Interviewer: A tyrosine sits among the greasy side chains on the strands of our target, a cupin type-1 domain-containing protein from Rotaria. The target sequence is: MTRAYFFTSEVQKSGEVPRIIQPCGVVLPHIYPRASQIYYIIKGEFELGFIEDNAANFTGHIIKEGQGTLFPQGSIHYFINTQCENSSLVAVASSEDPGRIDVATSFFKALPPSMISAALGGQKVKIDENKLPTVDPAQGTEECRRRCNLL

The starting design, a minibinder of 94 residues, is: SRLLKELMKVARDVVEVAKKSKNKEHTRRNLVNAFLVFTHILKRIAKDKDLTPEERKAFLEFKKTILEKLREAIEIFPDNEFLKEFLKIVEEIN

Computed backbone of the complex, before any changes:
């Protein structure tokens, strides 16, 4: 009666509700400009990854109950509940004002078209901006939704 | 390790935010979450009997930092039962 006591009793008594992510729910690539974050998994399993900067390699992991990760400040990061049931986590931020940059939204909707094209090597890419997800967590991959009978 | 050094930096940052913040309810919740996680990490490492001397030194430095910052957090929120319980637990970890 050691680890279970910490998770169930103290989280509920603290007034904190774990962040619950629905089956196949994905938090799409984003940046916290002013904070690092720690995620600690209470229930289930997540696939996650981050890129610190151009000098660093992509770091990817699958983490489950009793494991955690640090997302360094300024990193591009994401996570997805790969399970067909709810997964949950406790989050810690190093700032009360972390900010947020959603990578796809900022790149495709906020930058001028000429800069987008230049960044893509001169390619003219047209995306349907109305199809960019507006909810967080987003729906998840087709593979996950099919596997979990959520089509 | 490098992970523990980053966790110590987070511990210092969350307490500094709490000292300066006008949003006391949010900072209280963030502190309780932080020290819940730090306490759990300390307990897990303390159960590992195969720590190298370098890892044991890093663990002791981490524990020392968490104790110091946890005591500071309790000064900010002296009536918080969870912070006090975390202190009792961390003090017993070797």
């Amino acid at each position: 009666m050691t680890r279970a006591y910490f998770f169930t009793s103290e989280v509920q008594k603290s007034g904190e509700v774990p962040r619950i992510i629905q089956p196949c729910g994905v938090v799409l690539p984003h940046i916290y400009p002013r904070a690092s974050q720690i995620y600690y998994i209470i229930k289930g399993e997540f696939e996650l990854g981050f890129i610190e900067d151009n000098a660093a390699n992509f770091t990817g992991h699958i983490i489950k109950e009793g494991q955690g990760t640090l997302f360094p400040q300024g990193s591009i990061h994401y996570f997805i509940n790969t399970q067909c049931e709810n997964s949950s986590l406790v989050a810690v931020a190093s700032s009360e004002d972390p900010g947020r940059i959603d990578v796809a939204t900022s790149f495709f909707k906020a930058l001028p078209p000429s800069m987008i094209s230049a960044a893509l090597g001169g390619q003219k890419v047209k995306i349907d901006e109305n199809k960019l997800p507006t909810v967080d967590p987003a729906q998840g991959t087709e593979e996950c939704r099919r596997r979990c009978n959520l089509l | 390790s490098r992970l523990l050094k980053e966790l110590m930096k987070v511990a210092r940052d969350v307490v500094e935010v709490a000292k300066k913040s006008k949003n006391k309810e949010h900072t209280r919740r963030n502190l309780v979450n932080a020290f819940l996680v730090f306490t759990h990490i300390l307990k897990r490492i303390a159960k590992d009997k195969d720590l190298t001397p370098e890892e044991r030194k890093a663990f002791l430095e981490f524990k020392k930092t968490i104790l110091e910052k946890l005591r500071e957090a309790i000064e900010i929120f002296p009536d918080n039962e969870f912070l006090k319980e975390f202190l009792k637990i961390v003090e017993e970890i070797n």

What surrounds that tyrosine?

Designer: Target Y40 shares a hydrophobic surface with F7, I38, L70, V90 and V92, bordered by loops carrying the acidic E10, E16 and E96. The binder meets this site mainly through helices 1 and 2. All structures and binding effects here are computed, and none has been tested experimentally.

Interviewer: Each candidate is compared with the baseline, the best design so far. What does N to V at position 30, in the binder's helix 2, do?

Designer: Predicted affinity falls. N30 hydrogen bonds to the backbone of target A93, and with valine the binder cannot be placed reliably. Valine's side chain cannot make that bond, which may explain the loss. N30 stays.

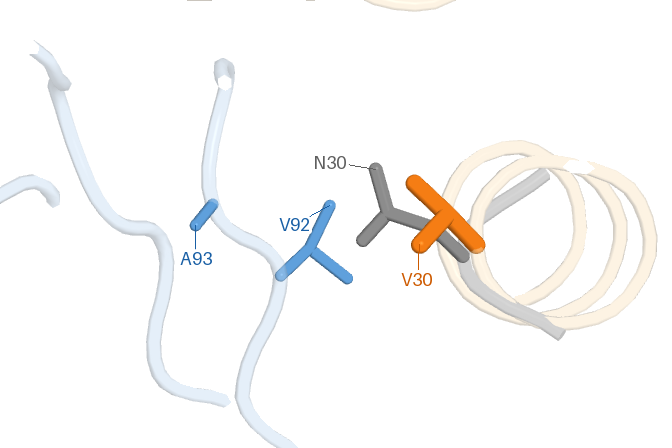
N to V at position 30 with target V92 and A93, showing the old side chain in gray, the new one in orange and target residues in blue. Dashes in these pictures mark polar contacts in a single prediction; the description keeps to bonds found in a majority of the models.

Interviewer: And L to E at position 3, in helix 1?

Designer: Predicted affinity holds about level. The leucine rests against target L70, whereas glutamate finds no lasting partner, and binder V10 loses touch with target S94. Those contacts seem dispensable, but nothing is gained, so L3 remains.

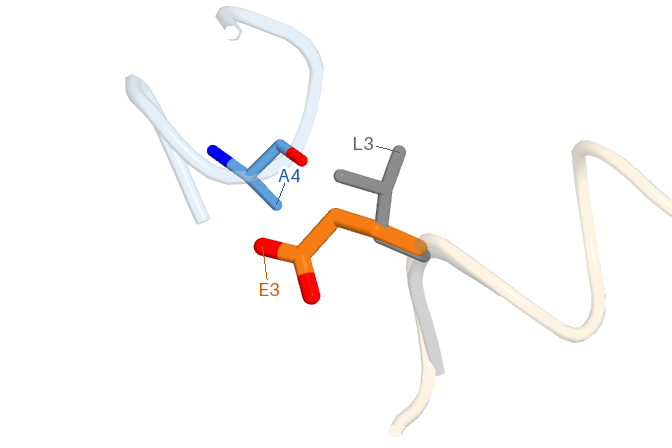
L to E at position 3 with target A4, the old binder overlaid on the new pose.

Interviewer: What about H to F at position 26, in helix 2?

Designer: Predicted affinity rises sharply. Histidine has no stable contact, while phenylalanine lies against target E96, although binder V10 again leaves target S94. The larger, nonpolar ring probably covers the carbon stretch of the glutamate side chain better. This candidate becomes the baseline.

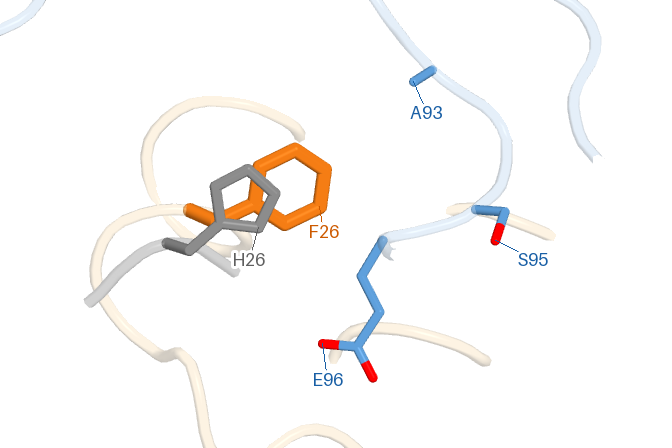
H to F at position 26, with target A93, S95 and E96.

Interviewer: Over in helix 4, how does F to V at position 82 fare?

Designer: There is a fall in predicted affinity. The ring touches target S14, but valine makes no consistent contact, and the binder shifts on the target. Valine may be too short to reach that loop, so F82 is retained.

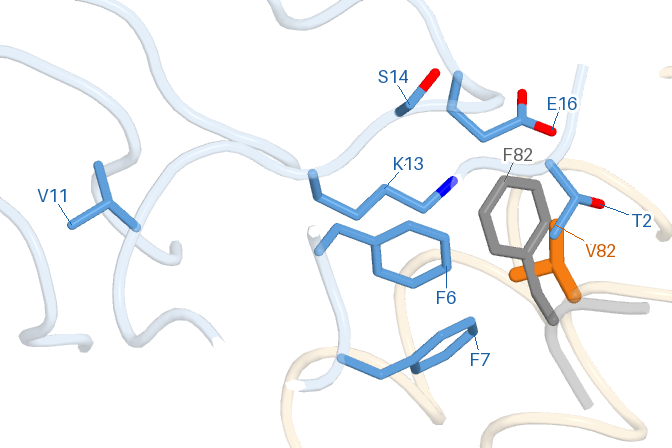
F to V at position 82, with target residues including K13, S14 and E16.

Interviewer: Take F to L at position 38, in helix 2.

Designer: Predicted affinity falls steeply. Binder F38 leans on the target's own residue 38, an isoleucine, and leucine loses that contact. Being hydrophobic is apparently not enough without the ring's reach and bulk. The baseline stands.

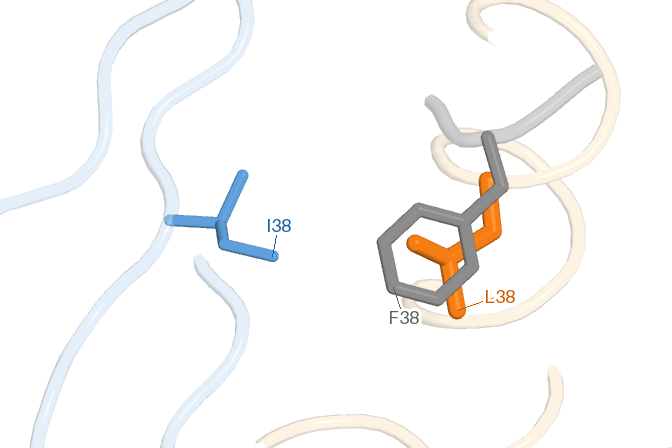
F to L at binder position 38, with target I38.

Interviewer: What happens with E to F at position 6, in helix 1?

Designer: It brings a large fall in predicted affinity. Phenylalanine keeps the glutamate's contact with target L70 and adds target S36. However, binder L7 and F38 both come off target I38, and binder F82 leaves target S14. The bulky ring seems to gain its contact at the expense of the wider fit, so E6 stays.

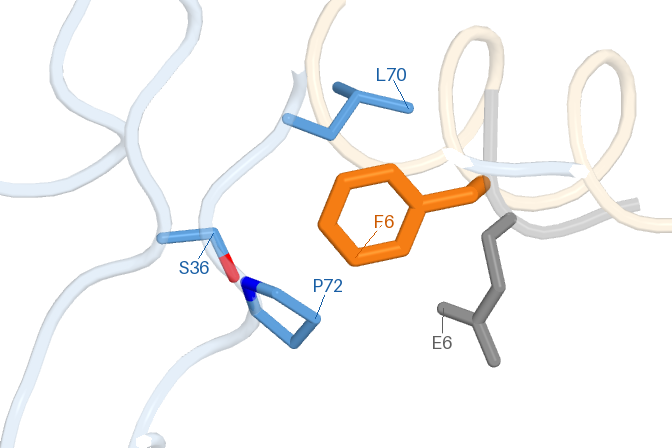
E to F at position 6, with target S36, L70 and P72.

Interviewer: And F to I at position 38?

Designer: Predicted affinity falls a long way. Like leucine, isoleucine fails to hold the contact with target I38. Two differently branched side chains give the same result, which suggests that the size or flat shape of F38 is what matters. It is kept.

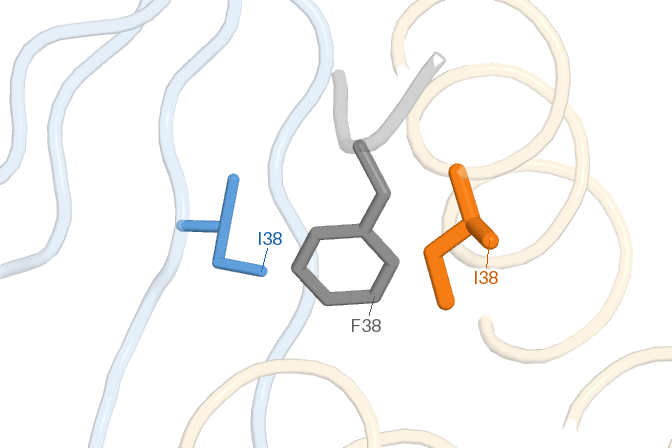
F to I at binder position 38, with target I38.

Interviewer: What follows from F to Q at position 26?

Designer: Predicted affinity falls heavily. Where the ring lies against target E96 in the baseline, glutamine leaves no trustworthy arrangement of the complex to inspect. Both polar residues at this position, histidine and glutamine, do much worse, hinting at a need for a broad nonpolar face. F26 carries on.

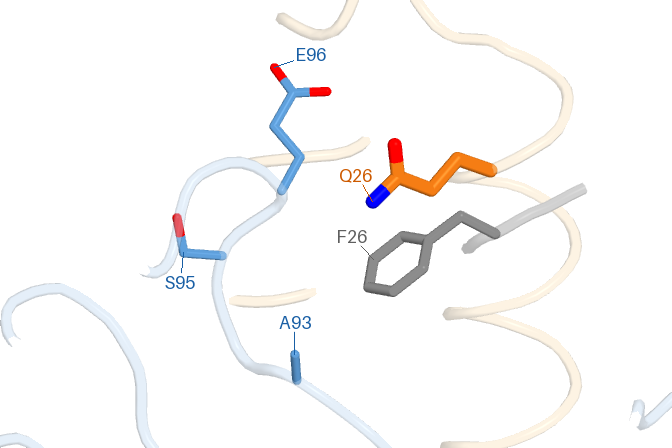
F to Q at position 26, with target A93, S95 and E96.

Interviewer: How about I to L at position 45, in helix 2?

Designer: Predicted affinity rises, and the mutation joins the baseline. Neither side chain has a persistent contact with the target, so contacts do not explain the gain. Leucine generally suits a helix better than isoleucine and might steady helix 2, but that is conjecture.

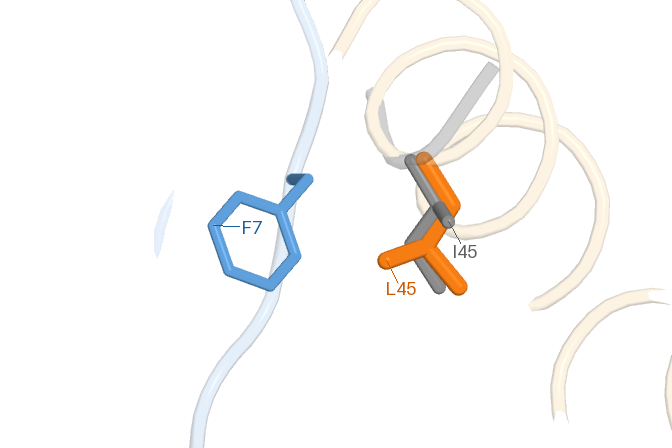
I to L at position 45 with target F7, the old binder overlaid on the new pose.

Interviewer: In the same helix, what does H to N at position 40 do?

Designer: It gives a rise in predicted affinity. Binder H40 sits against target E10 and Y40. Asparagine gives up the tyrosine but stays against E10, and the two backbones now share a hydrogen bond. Binder N33 also gains packing against target E16. The smaller side chain may let the helix and the target loop settle closer together. N40 is carried forward alongside F26 and L45.

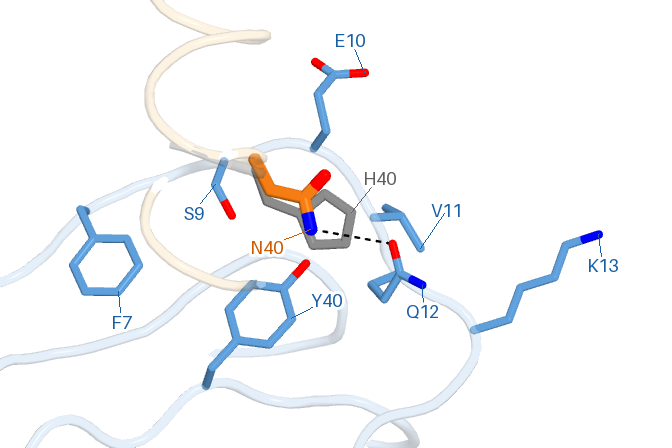
H to N at binder position 40, with target residues including E10, Q12 and Y40.

Interviewer: And R to K at position 44, one turn along?

Designer: Predicted affinity is essentially unchanged. Both long, positive side chains lie against target T8 and S9. Binder R29 gains a salt bridge to target E16 and a hydrogen bond to the backbone of target V17, and binder N40 reaches target Q12, while binder N33 loses its packing against E16. The rearrangement brings no net advantage, so R44 remains.

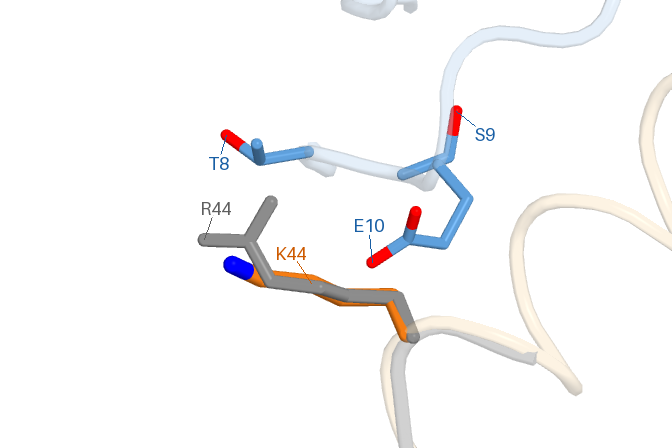
R to K at position 44, with target T8, S9 and E10.

Interviewer: What about N to Y at position 33, also in helix 2?

Designer: Predicted affinity falls sharply. N33 hydrogen bonds to the backbone of target E16 and nestles against E16 and V90. Tyrosine keeps V90 and reaches target V11, but loses E16. The binder shifts, its L36 meeting target F7 and its F82 meeting target E10, while its V32 leaves E16 and its R44 leaves target T8. The ring is probably too large for this spot, and the mutation is dropped.

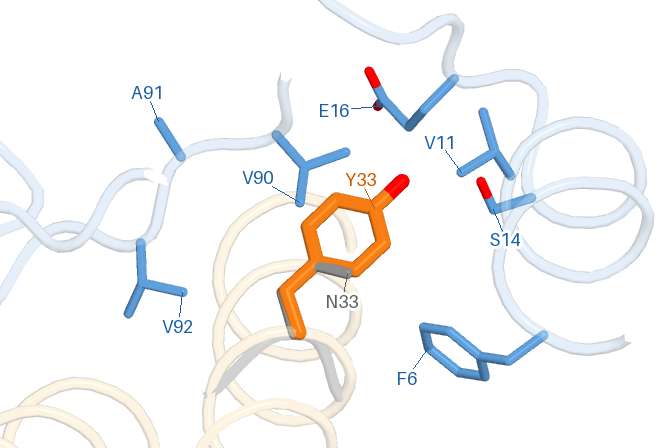
N to Y at position 33 with target residues including V11, E16 and V90, the old binder overlaid on the new pose.

Interviewer: Back in helix 1, how does V to Y at position 17 compare?

Designer: Predicted affinity hardly moves. Valine touches target E96, and tyrosine extends this to S95. Binder R29 gains a hydrogen bond to the backbone of target V17 and binder F82 meets target S14, but binder D13 loses target S94. There appears to be room for a ring here without any reward for it, so the valine stays.

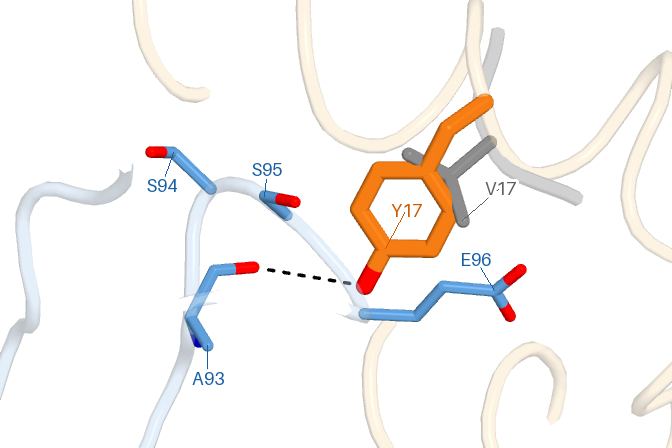
V to Y at binder position 17, with target A93, S94, S95 and E96.

Interviewer: And F to H at position 82?

Designer: Predicted affinity stays about the same. In this baseline F82 only grazes target E16, and histidine does likewise. Set beside valine, this could mean that either ring supplies enough bulk, though valine belongs to an earlier baseline with different contacts. The mutation is not adopted.

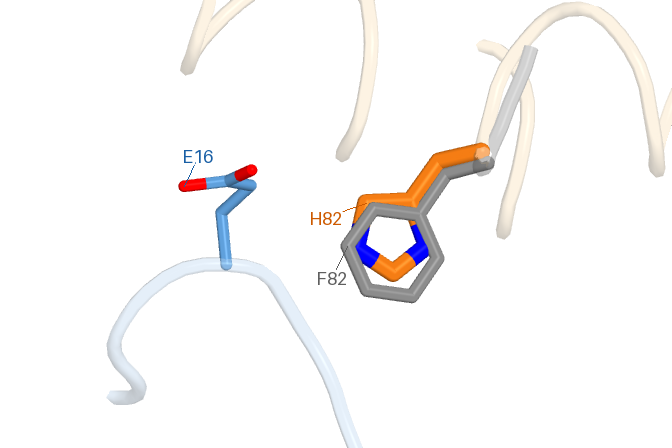
F to H at position 82, with target E16.

Interviewer: What does N to R at position 33 give?

Designer: A steep fall in predicted affinity. Arginine still touches target E16 and V90, and forms a salt bridge with E16, but the hydrogen bond to the backbone is gone and the binder moves. Its R29 now pairs with E16 in place of its R28, and its F82 reaches target K13 and S14, while its D13 and R44 lose target S94 and T8, respectively. As with tyrosine, a larger residue seems to displace a fit that asparagine secures. N33 stays.

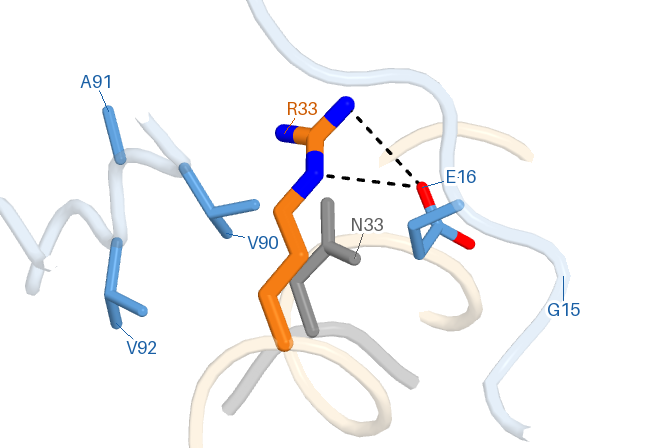
N to R at position 33, with target G15, E16, V90, A91 and V92.

Interviewer: Which design comes out best overall?

Designer: The one combining H to F at position 26, H to N at position 40 and I to L at position 45. Its predicted affinity is far above that of the start, and its interface is modeled with confidence. Its sequence is: SRLLKELMKVARDVVEVAKKSKNKEFTRRNLVNAFLVFTNILKRLAKDKDLTPEERKAFLEFKKTILEKLREAIEIFPDNEFLKEFLKIVEEIN

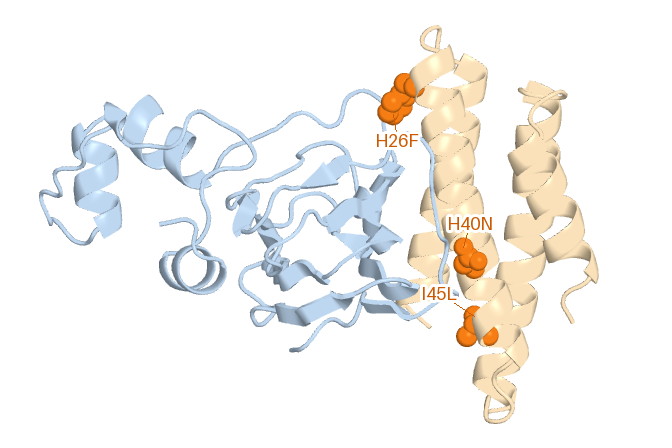
The whole final complex, with the target in pale blue, the binder in pale orange and the side chains that differ from the start as orange spheres.

Interviewer: So what does this target want from a binder?

Designer: The predictions favor an interface carried by helix 2, with phenylalanines at binder positions 26 and 38 against target E96 and I38. They favor compact asparagines at 30 and 33, hydrogen bonding to the target backbone at A93 and E16. Asparagine at 40, beside target E10, and leucine at 45 also help, while binder L7 and V10 cover target I38 from helix 1. Positions 3, 17 and 44 each tolerate the one alternative seen, and 82 accepts either ring.

The predictions argue against polar residues at 26, smaller aliphatic ones at 38, valine at 30 or 82, a bulky ring at 6 and large side chains at 33. Even beside these acidic loops, an extra salt bridge is not expected to help if it costs a hydrogen bond to the backbone and moves the binder.